Substitutions in a nanobody against a response regulatory domain-containing protein

The target is a response regulatory domain-containing protein from Alphaproteobacteria.

Target sequence: MQIGVERSKAVDQRRVFVVDDDEITRAALQFMLHDKIETHELATPEEAFAGGVDGLKPHVALLGASFLKLKGPTLIGEFAAHFPDVRILIVCDKHDWPTAVEGIKAGAQGALLKPLTLEAVRKKVDTILRRCGAPPIVQRSVRK

Starting nanobody, numbered sequentially along the chain: EVQLVESGGGLVQAGGSLRLSCVASGITIKDDLMAWYRQPPGNERDWVATILEDLTGYADSVKGRFTVSRDNAKNTLYLQMNSLEPEDTATYYCWDAMDRIWGQGTLVTVSS

The two are predicted to dock like this:
């Protein structure tokens, strides 16, 4: 079978996973991003891990701070193990900033600070994707 | 080429102050998560401070004594270190989390 069926992957086909236990926050982020970039909502990290091996891998993960509270900052390492090239932004409010700092120390690339706005979310995601340049896509058949 | 270049280290008496600078080139750090780390002689690299927009975080050992800040016009990250103690002796590194880039480090030695 031919990869991409004669369609080369465009940079705009990069992928975002929104992993947050708050349904309202997930829906807001999906709404803000869906028309600009392929965006998948996941209620738990386990859902993300289960789907990633089957060829669905994120370039950016937007990770709710609540999961860091529950599972600890080692969760950042688990994401990196499942998705070696992923960039992680922690979704938090100012109340959760100390928790977000622990995730940053563990390897996350930044944070999305609540209250979320369309402009801020799009800018941060766009910036982290542009700095990836032409990053290796975590799919063994196309590129690194 | 993307680079982070630290400066401002040196020998200082306990109780003294230093200001470290980290000048970025090849990228704009304005919206980046930036951090300072330090590596004491013979030890692992330890987190010191983080800045994102107006939010800052500090290691307990430096809280109240160190202040991280940024001058976006100069594309420069700063670490103001006051009330220095011999335990603050280390090579200090600037780090950009978005690009996963370290600077070369600047040595701070605090004499008793």
């Amino acid at each position: 079978m031919q990869i991409g069926v004669e369609r080369s992957k465009a940079v705009d086909q990069r992928r975002v996973f929104v992993v947050d236990d708050d349904e309202i926050t997930r829906a807001a982020l999906q709404f803000m991003l869906h028309d600009k970039i392929e965006t998948h909502e996941l209620a738990t990290p386990e859902e993300a891990f289960a789907g990633g091996v089957d060829g669905l891998k994120p370039h950016v993960a937007l990770l709710g701070a609540s999961f860091l509270k529950l599972k600890g900052p080692t969760l950042i390492g688990e994401f990196a193990a499942h998705f070696p090239d992923v960039r992680i932004l922690i979704v938090c409010d100012k109340h959760d900033w100390p928790t977000a700092v622990e995730g940053i120390k563990a390897g996350a690339q930044g944070a999305l600070l609540k209250p979320l706005t369309l402009e801020a979310v799009r800018k941060k995601v766009d910036t982290i994707l542009r700095r990836c340049g032409a990053p290796p896509i975590v799919q063994r058949s196309v590129r690194k | 080429e993307v680079q982070l270049v630290e400066s401002g280290g040196g020998l200082v008496q306990a109780g003294g102050s230093l200001r470290l600078s980290c000048v970025a080139s090849g990228i704009t750090i304005k919206d980046d998560l930036m951090a300072w780390y330090r590596q004491p002689p013979g030890n692992e690299r330890d987190w010191v401070a983080t800045i994102l927009e107006d939010l800052t975080g500090y290691a307990d050992s430096v809280k109240g004594r160190f202040t991280v800040s940024r001058d976006n016009a100069k594309n420069t990250l700063y670490l103001q270190m006051n009330s220095l103690e011999p335990e603050d002796t280390a090579t200090y590194y600037c780090w950009d989390a978005m690009d996963r880039i370290w600077g070369q480090g600047t040595l701070v030695t605090v004499s008793s």

All structures here are computed rather than measured, as is every verdict on whether a change strengthens, weakens or preserves binding.

The first design combines p.Asp96Gly and p.Asp99Asn in CDR3. Against the target, the pair makes for a much worse predicted binder than the starting sequence, which remains the baseline. Both aspartates form salt bridges with the target's helical Arg131, and Asp99 also packs against it. The variant cannot be placed reliably on the target. Losing negative charge beside the arginine is a plausible cause, though the two substitutions cannot be separated.

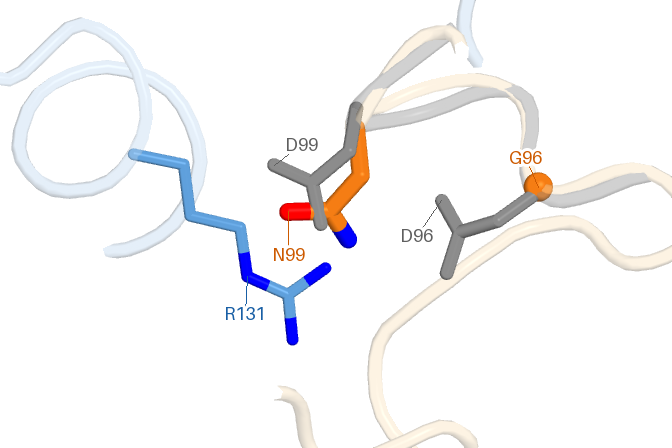
Substitutions p.Asp96Gly and p.Asp99Asn are laid onto the earlier design's pose near target Arg131, with old side chains gray, new ones orange and target residues blue. Dashes in these pictures mark polar contacts in a single prediction; the text counts only contacts that most of the models share.

Next is p.Asp32Asn, in CDR1. Predicted engagement of the target wanes, and the substitution is dropped. Asp32 also forms a salt bridge with target Arg131, and the variant has no dependable binding pose. Asparagine is nearly the same size but neutral, which suggests that the charge itself matters.

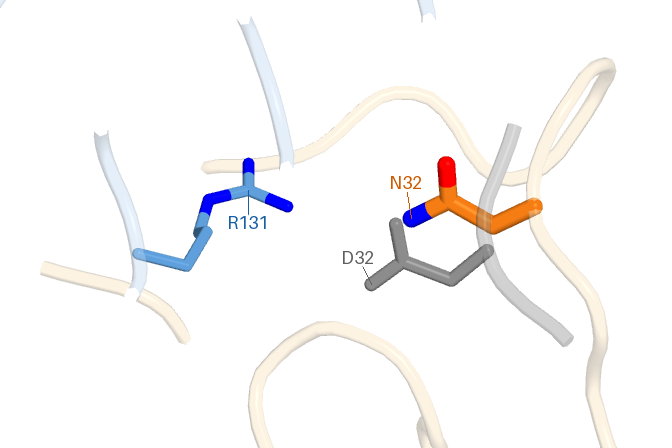
Substitution p.Asp32Asn is shown with target Arg131.

With p.Arg100Lys in CDR3, the binder is likely on par with the baseline, which stays as it is. Arg100 hydrogen-bonds to the backbone of target Val86 but sits near the similarly charged target Arg87. Lysine rests against target Gln109 instead. Giving up a hydrogen bond and escaping a repulsion may roughly cancel.

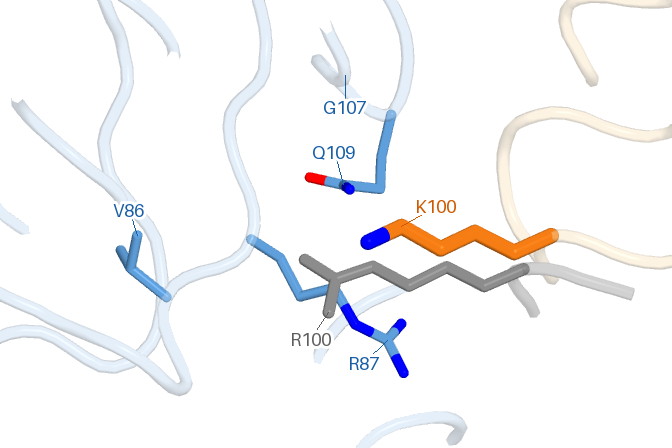
Substitution p.Arg100Lys is shown with target Val86, Arg87, Gly107 and Gln109.

Applied together, p.Thr56Tyr in CDR2 and p.Asp99Glu in CDR3 are predicted to be detrimental to binding, and neither is kept. Tyr56 preserves the backbone hydrogen bond to target Trp97, and Glu99 preserves the packing and salt bridge with target Arg131. The contacts do not explain the decline.

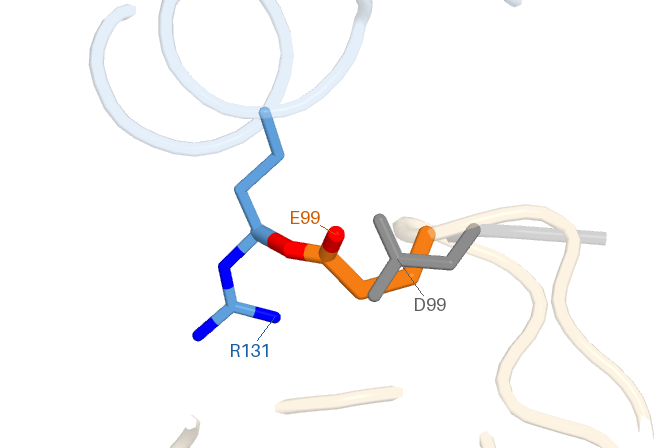
Substitution p.Asp99Glu is shown with target Arg131.

What p.Gly57Ala in CDR2 and p.Ala97Ser in CDR3 do is boost predicted binding, and this design becomes the baseline. Gly57 only grazes target Trp97, whereas alanine's methyl group packs against target Val101. Ser97 keeps alanine's contact with the target's loop residue Gln109 and adds a hydrogen bond to its backbone. Each small addition seems to suit its surroundings, one nonpolar and one polar, but the credit belongs to the pair.

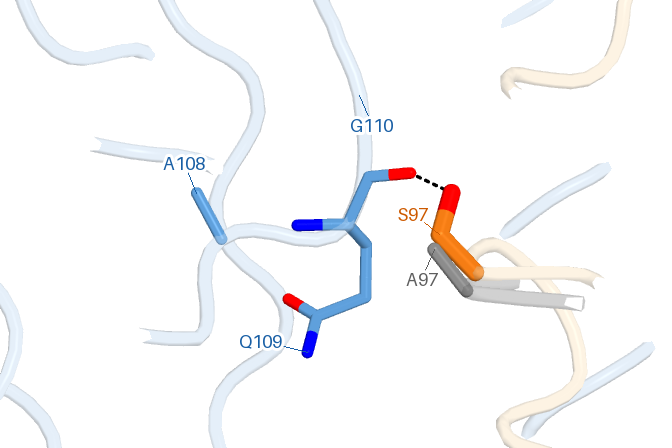
Substitution p.Ala97Ser is shown with target Ala108, Gln109 and Gly110.

Against the target, p.Leu52Arg in CDR2 makes for a far worse binder in the model, and it is discarded. Leu52 lies on a hydrophobic patch formed by target Trp97, Ala111 and Leu113. With arginine, no trustworthy pose emerges. A long, charged side chain is probably hard to bury on this nonpolar surface.

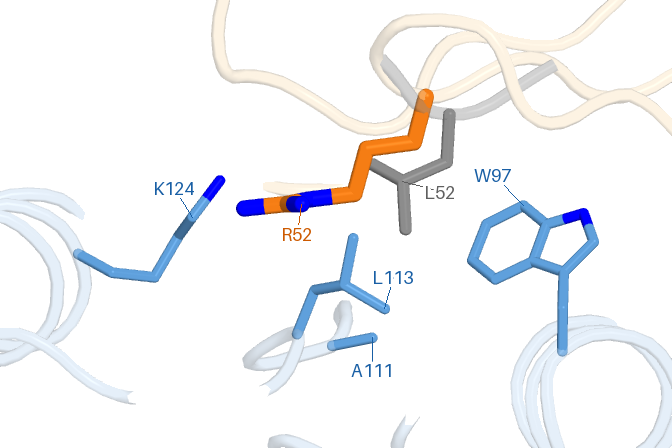
Substitution p.Leu52Arg is shown with target Trp97, Ala111, Leu113 and Lys124.

The next design carries p.Asp99Glu alone. Computed engagement of the target persists about unchanged, so the baseline keeps Asp99. Glutamate is longer by a methylene group but still packs against target Arg131 and pairs with its charge. This tolerance points to p.Thr56Tyr as the likelier liability in the earlier pair, although the baseline has changed since then.

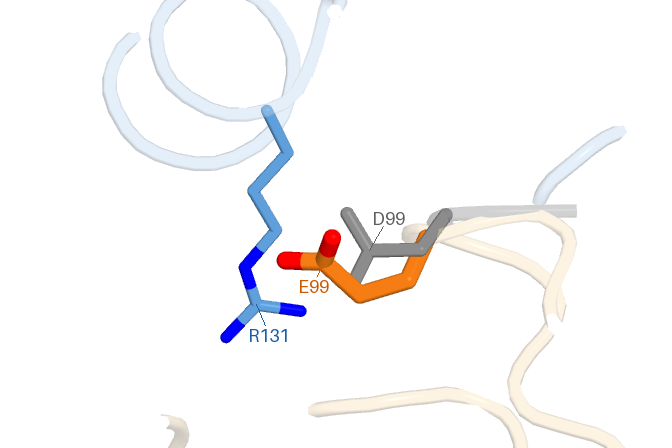
Substitution p.Asp99Glu is shown with target Arg131.

With p.Met98Ile in CDR3, the binder is likely tighter than the baseline and replaces it. Met98 spreads along a target helix, touching Lys124, Thr127, Ile128 and Arg131. Isoleucine confines itself to target Ile128 and Arg131, while binder Trp95 gains packing against target Ile104. A shorter, less flexible hydrophobic side chain may fit more snugly and let its neighbors settle against the target.

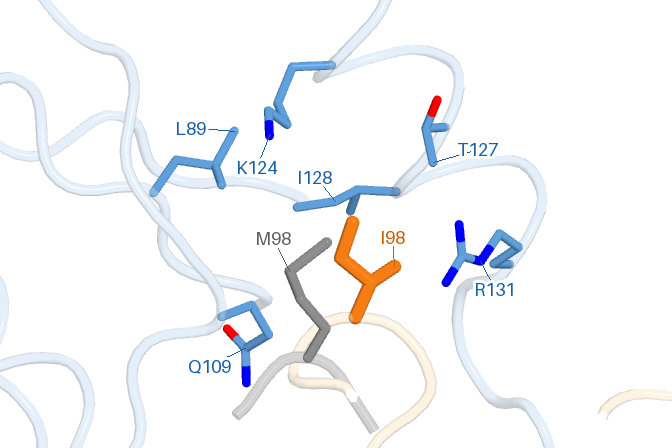
Substitution p.Met98Ile is shown with target Leu89, Gln109, Lys124, Thr127, Ile128 and Arg131.

Applied to this binder, p.Asp99Trp is predicted to be highly detrimental, and it is not retained. Tryptophan still packs against target Arg131 but cannot form a salt bridge. Binder Asp96 also loses its salt bridge to that arginine, and binder Ile27 its packing there. Given that glutamate is tolerated, position 99 appears to need an acid, and a bulky ring may also disrupt the surrounding contacts.

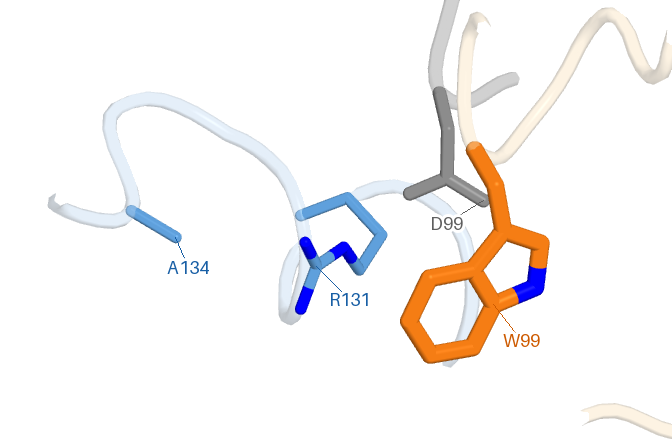
Substitution p.Asp99Trp is shown with target Arg131 and Ala134.

What p.Ile98Arg does is sharply reduce predicted binding, so Ile98 stays. Isoleucine's packing against target Ile128 and Arg131 gives way to contact with target Thr127 and a backbone hydrogen bond to target Arg87. The binder shifts, and its Asp32 and Ile27 lose hold of target Arg131, while its Leu33 leaves target Gly110. Unlike methionine or isoleucine, arginine brings positive charge to an already basic region, which probably unsettles the interface.

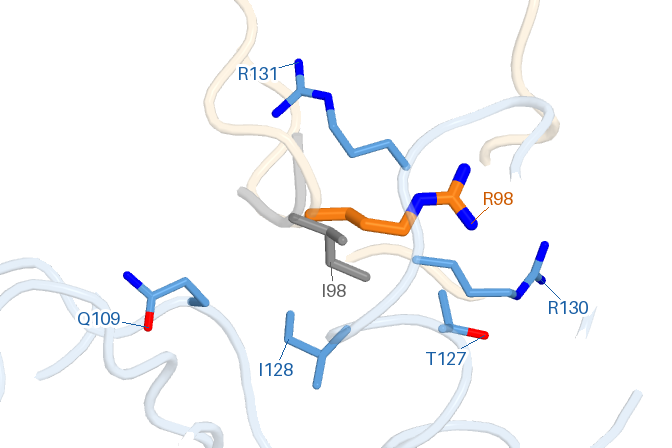
Substitution p.Ile98Arg is shown with target Gln109, Thr127, Ile128, Arg130 and Arg131.

Against the target, p.Leu33Val in CDR1 makes for a better predicted binder, which becomes the baseline. Valine touches target Ile104 and Gly110 just as leucine does, but the pose moves. Binder Thr50 now reaches target Val101, binder Arg100 is no longer close to target Arg87, and binder Leu52 lets go of target Ala111. The benefit may come from the smaller side chain allowing the whole nanobody to seat differently.

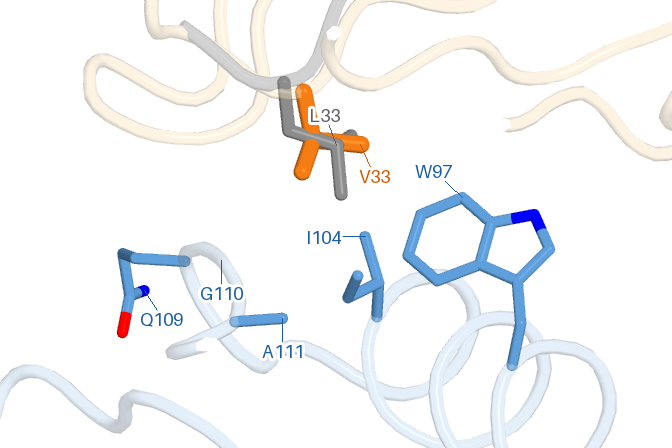
Substitution p.Leu33Val is shown with target Trp97, Ile104, Gln109, Gly110 and Ala111.

Next comes p.Ile101Phe, in CDR3. Modelled engagement of the target holds at about the same level, and the baseline is unchanged. Ile101 packs against target Val138, whereas phenylalanine finds no consistent partner. Meanwhile binder Val33 gains contact with target Trp97, and binder Arg100 hydrogen-bonds to the backbone of target Ile104. Either these gains offset the loss or the original contact contributes little.

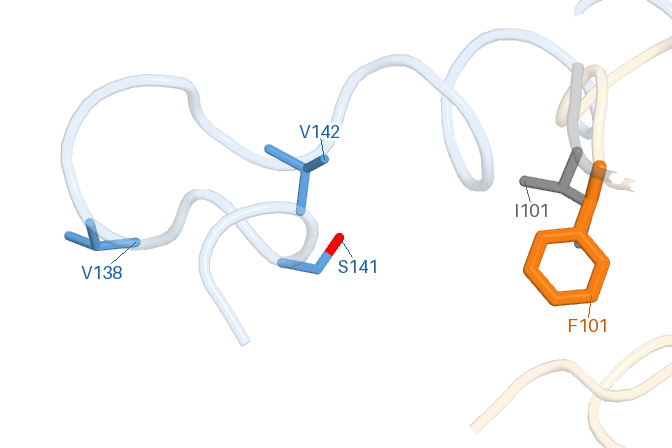
Substitution p.Ile101Phe is shown with target Val138, Ser141 and Val142.

With p.Asp31Tyr in CDR1 and p.Ser97Leu in CDR3, the binder is likely much looser than the baseline, and both are dropped. Tyr31 keeps the backbone hydrogen bond to target Lys124 but trades the salt bridge with target Lys123 for packing. Leu97 touches target Ile104 and Gln109 but lacks serine's hydrogen bond to the Gln109 backbone. The pose shifts, separating binder Thr50 from target Val101 and binder Trp95 from target Ile104. It also takes binder Lys30 away from the like charge of target Lys123, evidently without making up the loss. Either substitution could be responsible.

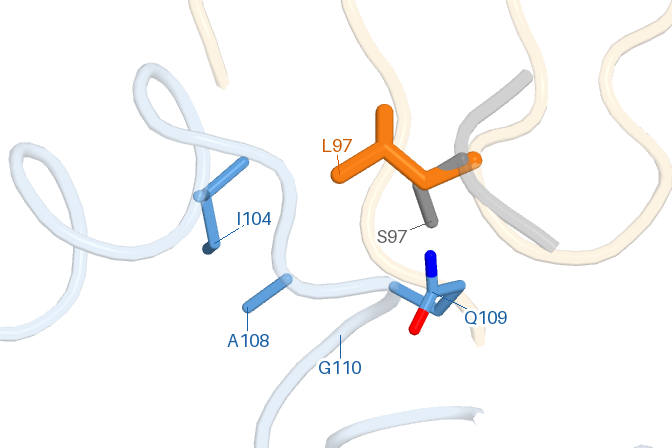
Substitution p.Ser97Leu is shown with target Ile104, Ala108, Gln109 and Gly110.

Applied together, p.Ile51Val in CDR2 and p.Ser97Leu are predicted to be strongly detrimental, and the baseline stands. Ile51 only brushes target Trp97, and valine makes no lasting contact. Leu97 again gives up the hydrogen bond to target Gln109 and reaches target Ile104, which binder Trp95 again leaves. In the shifted pose, binder Asp54 gains a salt bridge with target Lys94, but binder Arg100 returns to the vicinity of target Arg87. Leucine is never tested alone, yet the recurring pattern suggests that it is too bulky for a position where alanine and serine fit.

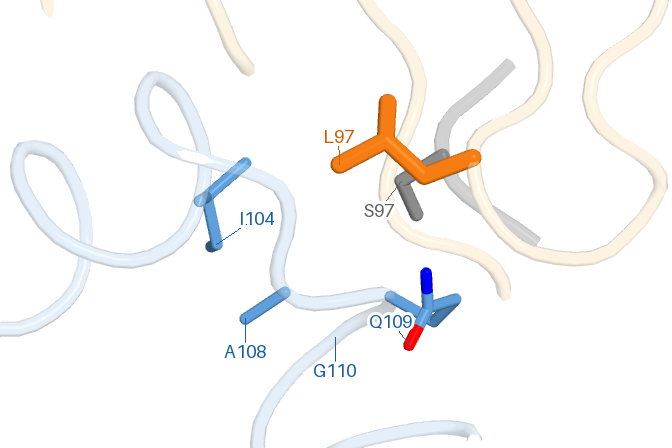
Substitution p.Ser97Leu is shown with target Ile104, Ala108, Gln109 and Gly110.

What p.Lys30Asp in CDR1 and p.Leu52Met in CDR2 do is leave predicted binding about as it was, and neither is adopted. Asp30 removes the like-charge pairing with target Lys123 but forms no stable contact of its own. Met52 stays on target Trp97 and exchanges target Leu113 for Ala111. Methionine appears to preserve the nonpolar fit that arginine cannot, although opposing effects of the two substitutions could be hidden.

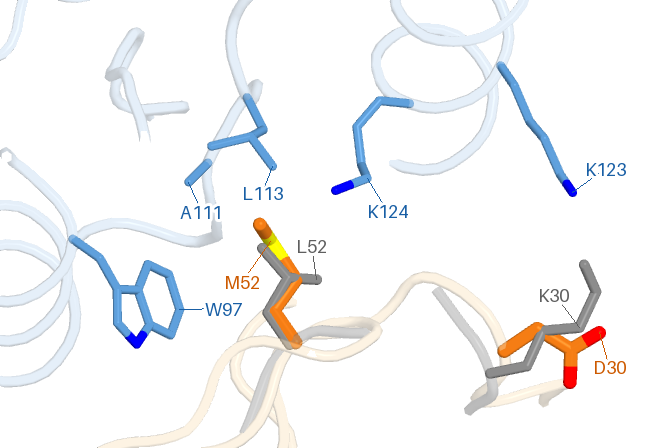
Substitutions p.Leu52Met and p.Lys30Asp are shown with target Trp97, Ala111, Leu113, Lys123 and Lys124.

The best design overall carries p.Leu33Val, p.Gly57Ala, p.Ala97Ser and p.Met98Ile. It is predicted to bind far better than the starting nanobody, and its interface is modelled with confidence.

Final sequence: EVQLVESGGGLVQAGGSLRLSCVASGITIKDDVMAWYRQPPGNERDWVATILEDLTAYADSVKGRFTVSRDNAKNTLYLQMNSLEPEDTATYYCWDSIDRIWGQGTLVTVSS

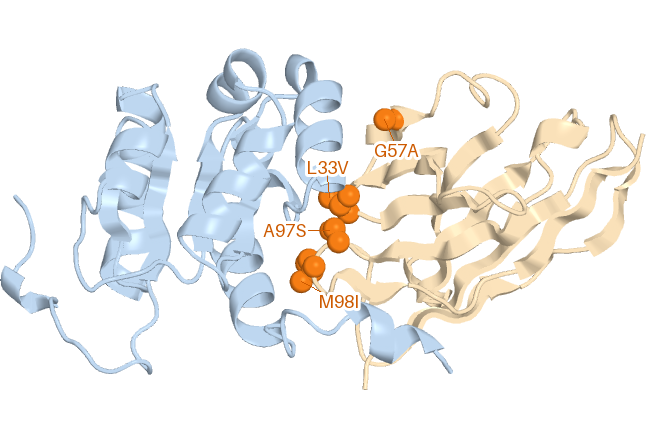
The final complex is shown with the target pale blue, the binder pale orange and the side chains that differ from the start as orange spheres.

The predictions favor a binder that meets the target's basic helix with acids. Target Arg131 pairs with binder Asp32, Asp96 and Asp99, with glutamate an acceptable alternative at 99, and target Lys123 pairs with binder Asp31. Beside these, binder position 98 does best with a compact hydrophobic residue, isoleucine, against target Ile128 and Arg131.

They also favor modestly sized, uncharged side chains over the target's hydrophobic surface. Binder Leu52 and Leu55 cover target Trp97 and Leu113, and methionine appears tolerable at 52. Binder Trp47, Thr50 and Ala57 meet target Val101, while binder Val33 and Trp95 meet target Ile104. Binder position 97 appears to suit a small residue, with serine able to hydrogen-bond to the backbone of target Gln109. The substitutions tried at binder positions 30, 100 and 101 bring no net gain.

The changes to avoid, on these predictions, are neutralizing the acids around target Arg131, placing arginine at binder position 52 or 98, and putting tryptophan at 99. Leucine at 97 and tyrosine at 31 or 56 are also suspect, though each is seen only alongside another substitution.